The binder covers a mostly helical face of Cmr5, a subunit of the CRISPR Cmr complex from Thermaceae. Helices from near each end of the chain form a patch of aromatic and aliphatic side chains, bordered by polar and charged ones.

Target sequence: MRTRSQVWAQKAYEKVREAAKGEGRGEYRDMALKLPVLVRQAGLSQALAFVDSRGKEAHKALGNDLAQVLGYRDLRELAEAAREAELLQYLRLTREVLAAAEWFKRFAQALIEE

Starting binder, a 122-residue nanobody: EVQLLESGGGEVQPGGSLRLSCAASGFTFRHYLMSWYRQAPGKQREWVSTILSESFINYAESVKGRFTISRDNAKNTLYLQMSSLRAEDTAVYYCAKSSGVYGTSESEVDSWGQGTLVTVKP

A model of the two together, with the target as the first chain:
């Protein structure tokens, strides 16, 4: 039996491994490294809006991959959930996004060269 | 074709040291979690250690503090530095490529090497 964090780690690993094969892997890595800090400093809603507003496909792919690991269809659905959440759910979602984002950062650093 | 070739096994006195190597080919080495397993005569193969990166390393409790796993992604080589060796460390040691992120179960192993024998003599 695996904890939720172990399930997220496995799924994030698989997503990052696939992203590491693509041409946009550098941009994907950059966003993966930035996202945890962005959530902590700017808050969940602003961080998700920032990723959603990026023009590069690899940045959006990072956001969509993270959303899918957490059980959302894509980044848009996750961002909508954040906007509609009441305080306790918003804080829970923030913790969950941070936990998943740290896995993406860790695997991006391990699998993708600068 | 994935190939994993272990070397460095041999006979050693209790308390001694050995360094195992595993040369990997046929896949993008740095993308995969790599592990060492071992199988003593008459026993089930057991997990020893796993590495993805310098900041992502795990050890079986029985070898913590005595074994050090490492990898050189430029040389496509996995290593196991064994020290303070004991009789119970006698086994065939296997290099393994894993699909799992924790690497503690054989069911997650995609490919195995042929193994290298380590014998700790009394």
């Amino acid at each position: 039996m695996r904890t939720r964090s172990q399930v997220w780690a496995q799924k994030a690993y698989e997503k990052v491994r696939e992203a590491a094969k693509g041409e946009g892997r550098g941009e994907y890595r950059d966003m993966a490294l930035k996202l945890p800090v962005l959530v902590r400093q700017a808050g969940l809603s602003q961080a998700l809006a920032f990723v959603d507003s990026r023009g590069k496909e690899a940045h959006k792919a990072l956001g969509n991959d993270l959303a899918q690991v957490l059980g959302y269809r894509d980044l848009r659905e996750l961002a909508e959930a954040a906007r509609e959440a009441e305080l306790l759910q918003y804080l829970r979602l923030t913790r969950e996004v941070l936990a998943a984002a740290e896995w993406f950062k860790r695997f991006a650093q391990a699998l993708i060269e600068e | 074709e994935v190939q994993l070739l272990e070397s460095g096994g041999g006979e050693v006195q209790p308390g001694g040291s050995l360094r195992l190597s595993c040369a990997a080919s046929g896949f993008t080495f740095r993308h995969y979690l790599m592990s060492w397993y071992r199988q003593a005569p008459g026993k089930q193969r057991e997990w020893v250690s796993t590495i993805l990166s310098e900041s992502f390393i795990n050890y079986a409790e029985s070898v913590k503090g005595r074994f050090t796993i490492s990898r050189d992604n430029a040389k496509n080589t996995l290593y196991l530095q064994m020290s303070s060796l004991r009789a119970e460390d006698t086994a065939v040691y296997y290099c393994a490529k894993s699909s799992g992120v924790y690497g503690t179960s054989e069911s997650e192993v995609d490919s195995w090497g042929q193994g290298t024998l380590v014998t700790v003599k009394p």

Every structure and binding outcome here is predicted rather than measured. Numbering is sequential along each chain, not an antibody scheme. All substitutions are in the binder, and each mutant is made from the running best, initially the starting design.

## Mutant 1

Does p.Val101Ala + p.Ser107Gly strengthen the binder's hold on the target? In CDR3, Val101 rests against target Ala9, Gln10, Tyr13 and Phe107, while Ser107 makes no lasting contact.

Prediction: No, binding stays roughly where it was, and the starting design is kept. Ala101 retains a backbone hydrogen bond to target Gln10 and packing against Ala9 and Tyr13, which may cushion the loss of other contacts.

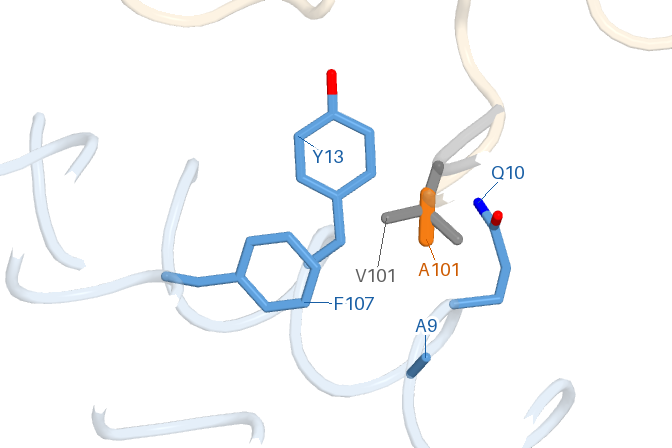
p.Val101Ala, with the old side chain gray, the new one orange, and target Ala9, Gln10, Tyr13 and Phe107 blue. These views use one predicted model apiece and draw its polar contacts as dashes; some don't hold up in repeat predictions, and the text doesn't count them.

## Mutant 2

Would p.Tyr32Ala + p.Ser53Thr bind more weakly than the running best, or more strongly? Tyr32 in CDR1 leans on target Arg17, and Ser53 in CDR2 grazes target Ala110.

Prediction: Much more weakly, most likely. No reliable binding pose emerges. Removing the ring beside Arg17 could be costly, but the substitutions cannot be separated.

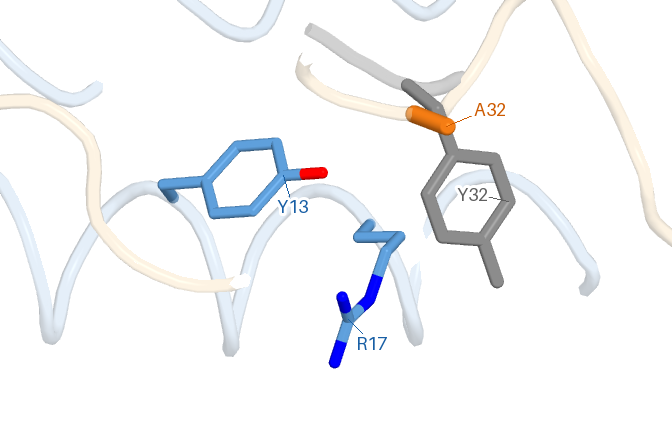
p.Tyr32Ala beside target Tyr13 and Arg17.

## Mutant 3

Does p.Leu52Tyr + p.Tyr102Leu strengthen or weaken the complex? Leu52 in CDR2 nestles against target Phe107, Ala110 and Leu111; Tyr102 in CDR3 meets target Gln6 and Ala9.

Prediction: Weakens it greatly. The binder cannot be placed with confidence. Tyrosine may be too large and polar for position 52's hydrophobic site, and leucine may replace a flat ring poorly.

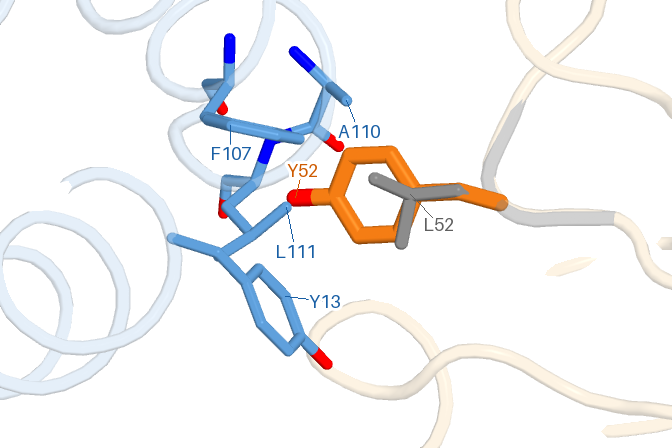
p.Leu52Tyr, overlaid on the earlier pose, with target Tyr13, Phe107, Ala110 and Leu111.

## Mutant 4

Does p.His31Tyr + p.Tyr102Phe tighten the binder's grip? His31 in CDR1 touches target Arg17, Ala20 and Leu111, and its backbone hydrogen-bonds to Tyr13. Binder Tyr102 lies against target Gln6 and Ala9.

Prediction: Yes, binding is much stronger, and both substitutions carry forward. Tyr31 trades target Leu111 for Lys21 and adds a hydrogen bond to the Ala20 backbone. Phe102 gains target Trp103. Longer reach at 31 and a less polar ring at 102 could both contribute.

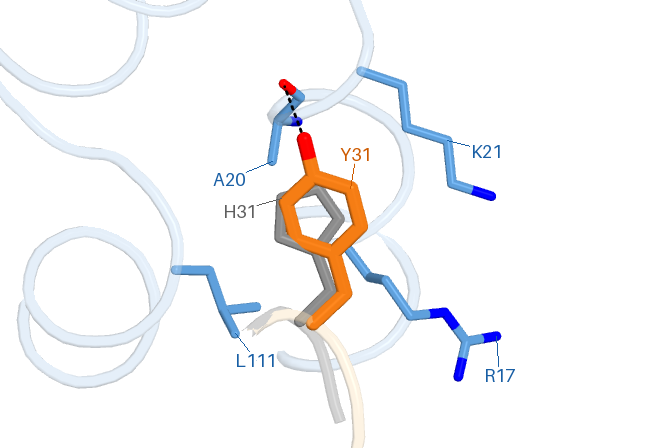
p.His31Tyr among target Arg17, Ala20, Lys21 and Leu111.

## Mutant 5

Would p.Tyr31Phe + p.Leu52Tyr make a weaker binder or a stronger one? Tyr31 hydrogen-bonds to the target's Ala20 backbone, and Leu52 now contacts target Tyr13, Phe107, Ala110 and Leu111.

Prediction: Far weaker, most likely, with no dependable pose. Phenylalanine lacks the hydroxyl for that bond. Tyrosine at 52 also appeared in mutant 3, making crowding a plausible shared cause.

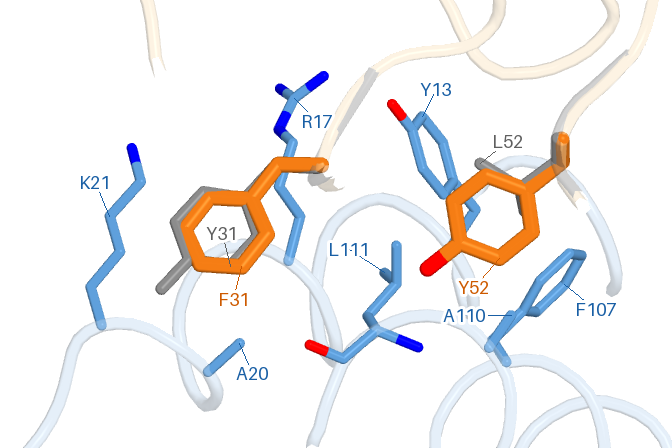
p.Tyr31Phe + p.Leu52Tyr, overlaid on the earlier pose, near target Tyr13, Ala20, Phe107 and Leu111.

## Mutant 6

Does p.Tyr31Ser + p.Phe102Lys strengthen or weaken the complex? Tyr31 lies along target Arg17, Ala20 and Lys21, and Phe102 against target Gln6, Ala9 and Trp103.

Prediction: Weakens it sharply, leaving the binder's placement uncertain. Serine is probably too short to cover the helix, while lysine puts a charge where a nonpolar ring sat.

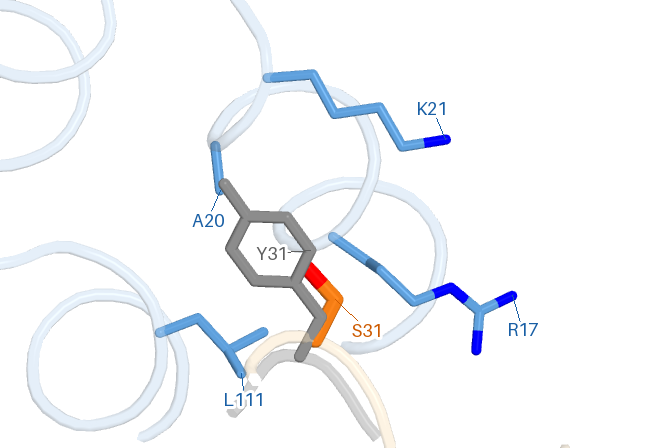
p.Tyr31Ser with target Arg17, Ala20, Lys21 and Leu111.

## Mutant 7

Does p.Ser53Phe + p.Val101His strengthen the binder's hold? Ser53 sits against target Ala110, and Val101 among target Ala9, Gln10, Tyr13 and Phe107.

Prediction: No, binding gets much weaker. There is no trustworthy pose to inspect, but phenylalanine may overfill a small space, and polar histidine may suit the largely hydrophobic site at 101 poorly.

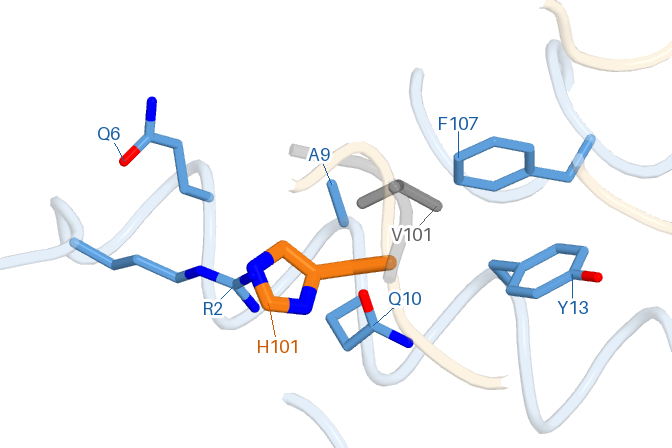
p.Val101His, overlaid on the earlier pose, near target Ala9, Gln10, Tyr13 and Phe107.

## Mutant 8

Would p.Val101Pro + p.Phe102Met bind more weakly or more strongly? Val101's backbone hydrogen-bonds to target Gln10, while Phe102 spans target Gln6, Ala9 and Trp103.

Prediction: Far more weakly, most likely. Pro101 keeps the packing but loses the bond, as expected of a residue with no backbone NH. Met102 retains only target Trp103. Either loss could outweigh the contacts gained elsewhere.

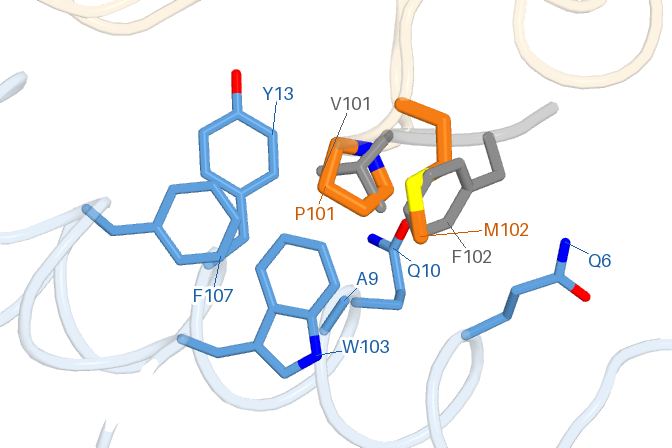
p.Val101Pro + p.Phe102Met facing target Gln6, Ala9, Gln10, Tyr13, Trp103 and Phe107.

## Mutant 9

Does p.Arg30Val + p.Glu108Ser strengthen or weaken the complex? Arg30 in CDR1 forms a salt bridge with target Glu113 and hydrogen-bonds to the Ala110 backbone. Glu108 in CDR3 pairs with target Arg2.

Prediction: Weakens it greatly, and no convincing pose remains. Neither replacement is charged, suggesting that at least one of these salt bridges to the target's loops matters.

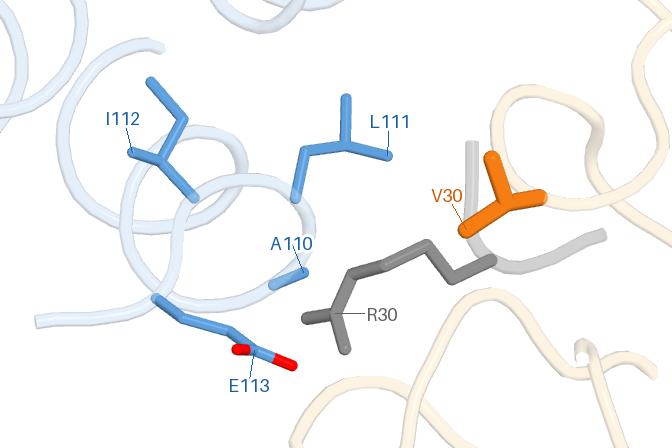
p.Arg30Val near target Ala110, Leu111, Ile112 and Glu113.

## Mutant 10

Does p.Gly100Thr + p.Val101Ile tighten the binder's grip? Gly100 only brushes target Gln10, while Val101 occupies the site lined by target Ala9, Gln10, Tyr13 and Phe107.

Prediction: Yes, it strengthens binding and becomes the running best. Ile101 keeps valine's contacts, Thr100 skims target Arg2 and Gln10, and binder Tyr31 picks up target Leu111. Isoleucine may fill the site better, and threonine may stiffen the loop.

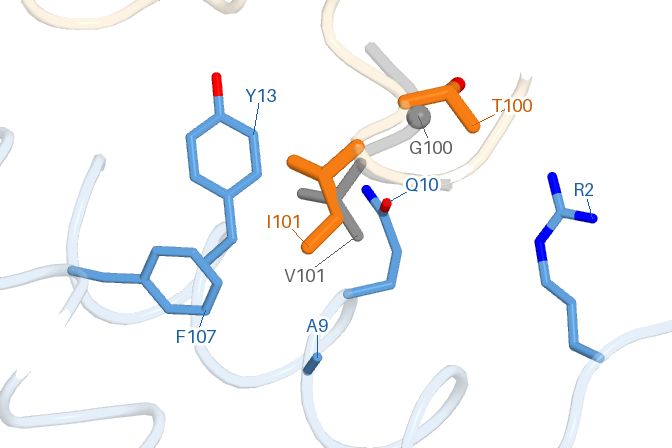
p.Gly100Thr + p.Val101Ile with target Arg2, Ala9, Gln10, Tyr13 and Phe107.

## Mutant 11

Would p.Arg30His + p.Ser99Ala make a weaker binder or a stronger one? Arg30 pairs with target Glu113 and hydrogen-bonds to the Ala110 and Leu111 backbones. Ser99 in CDR3 hydrogen-bonds to target Gln10 and Arg17.

Prediction: Weaker, most likely. His30 merely rests on target Leu111, and Ala99 keeps only its backbone bond to target Gln10. The missing polar links probably explain the decline.

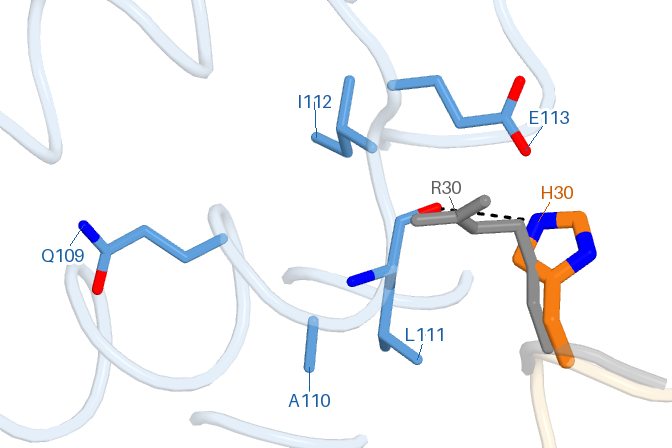
p.Arg30His beside target Gln109 through Glu113.

## Mutant 12

Does p.Ser55Ala + p.Ile101Pro strengthen or weaken the complex? Ser55 in CDR2 makes a backbone hydrogen bond to target Arg106. Ile101 makes one to target Gln10 and also contacts Ala9, Tyr13 and Phe107.

Prediction: Weakens it severely. Ala55 keeps its bond, whereas Pro101 loses its own and touches only target Gln10. Alongside mutant 8, this points to proline as the likelier cause.

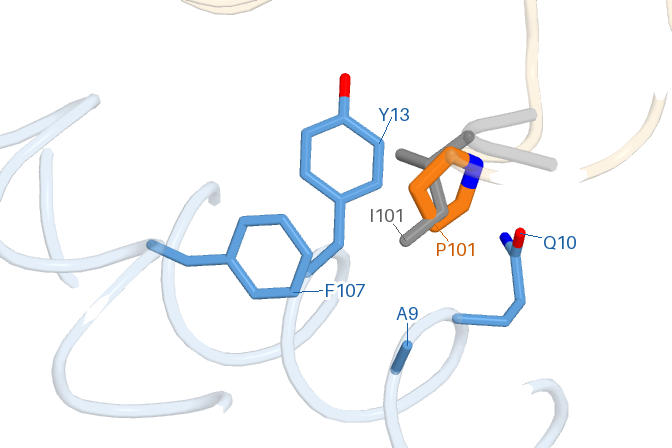
p.Ile101Pro with target Ala9, Gln10, Tyr13 and Phe107.

## Mutant 13

Does p.Arg30Met + p.Ser53Thr strengthen the binder's hold? Arg30 engages target Glu113 and the nearby backbone, and Ser53 abuts target Ala110.

Prediction: No, binding gets weaker. Met30 reaches target Leu111 and Glu113 without arginine's polar bonds. Thr53 still meets target Ala110, but binder Leu52 loses target Ala110 and Leu111. Both lost charge and disturbed packing may count.

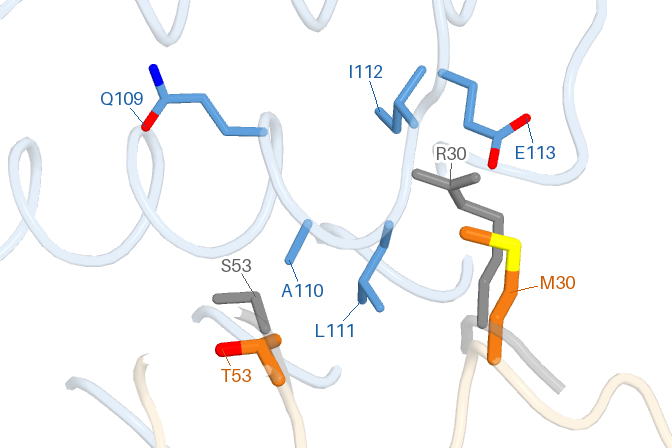
p.Arg30Met + p.Ser53Thr beside target Gln109 through Glu113.

## Mutant 14

Would p.Ser98Arg + p.Ile101Leu bind more weakly or more strongly? Ser98 in CDR3 hardly reaches target Tyr13, while Ile101 presses on target Ala9, Gln10, Tyr13 and Phe107.

Prediction: More strongly, most likely, so both substitutions are kept. Arg98 remains peripheral. Leu101 holds target Ala9, Tyr13 and Phe107 and keeps the backbone bond to Gln10. Leucine's shape may fit better, but the contacts do not explain the gain.

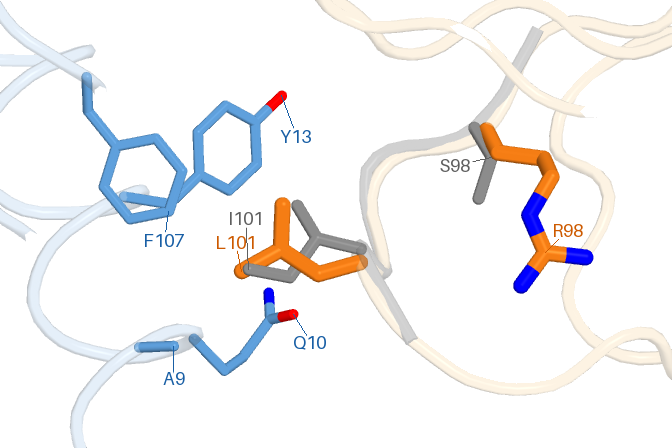
p.Ser98Arg + p.Ile101Leu with target Ala9, Gln10, Tyr13 and Phe107.

## Mutant 15

Does p.Arg30Phe + p.Glu108Lys strengthen or weaken the complex? Arg30 and Glu108 form salt bridges with target Glu113 and Arg2, respectively.

Prediction: Weakens it greatly. Phe30 touches only target Leu111, and Lys108 finds no stable partner, perhaps repelled by target Arg2. As in mutant 9, lost charge pairing is a likely cause.

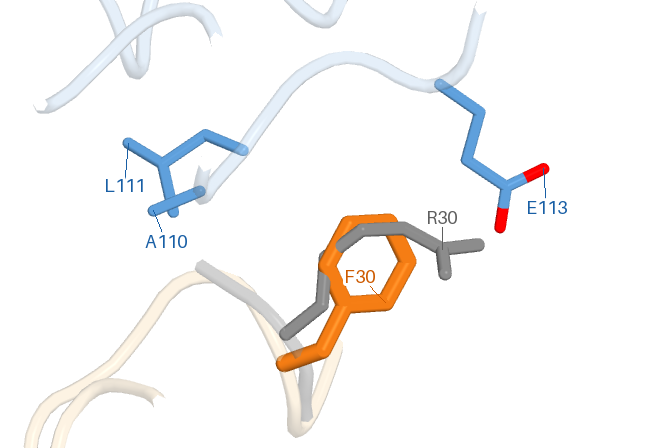
p.Arg30Phe near target Ala110, Leu111 and Glu113.

## Mutant 16

Does p.Ser99Glu + p.Phe102Gln tighten the binder's grip? Ser99's backbone hydrogen-bonds to target Gln10. Phe102 contacts target Arg2, Gln6, Ala9 and Trp103, with a backbone bond to Arg2.

Prediction: No, binding gets weaker. Glu99 gains a salt bridge with target Arg17, but both backbone bonds disappear and Gln102 loses target Ala9 and Trp103. The new charge pair apparently cannot make up the difference.

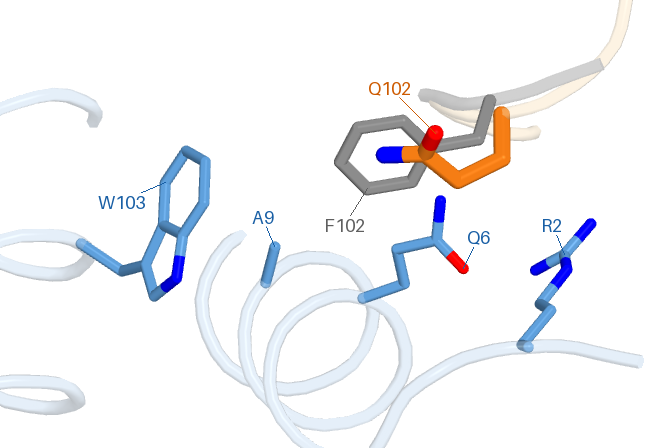
p.Phe102Gln with target Arg2, Gln6, Ala9 and Trp103.

## What Cmr5 asks of a binder

The best design overall is mutant 14, predicted to bind much more strongly than the start, with a confidently modelled interface. It carries p.His31Tyr + p.Ser98Arg + p.Gly100Thr + p.Val101Leu + p.Tyr102Phe.

Final sequence: EVQLLESGGGEVQPGGSLRLSCAASGFTFRYYLMSWYRQAPGKQREWVSTILSESFINYAESVKGRFTISRDNAKNTLYLQMSSLRAEDTAVYYCAKRSTLFGTSESEVDSWGQGTLVTVKP

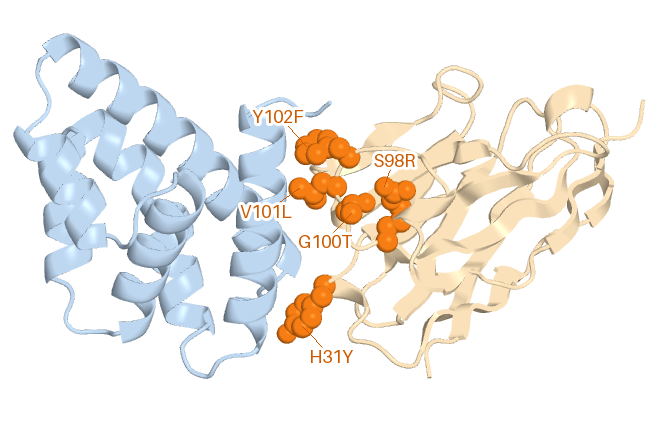
The final complex, with the target pale blue, the binder pale orange and side chains that differ from the start as orange spheres.

Because substitutions come in pairs, individual preferences are inferences. The predictions favor a hydrophobic center: leucine at binder position 52 against target Phe107, Ala110 and Leu111; leucine or isoleucine at 101, with its backbone free to bond to target Gln10; and phenylalanine at 102 beside target Trp103. Around it, they favor tyrosine at 31 reaching the target's Ala20 backbone, Tyr32 against target Arg17, and Arg30 and Glu108 opposite target Glu113 and Arg2.

The binder changes to avoid, judging by the mutants predicted to weaken, are proline or histidine at 101, bulky rings at 52 or 53, loss of the rings at 31, 32 or 102, and removal of the flanking salt bridges.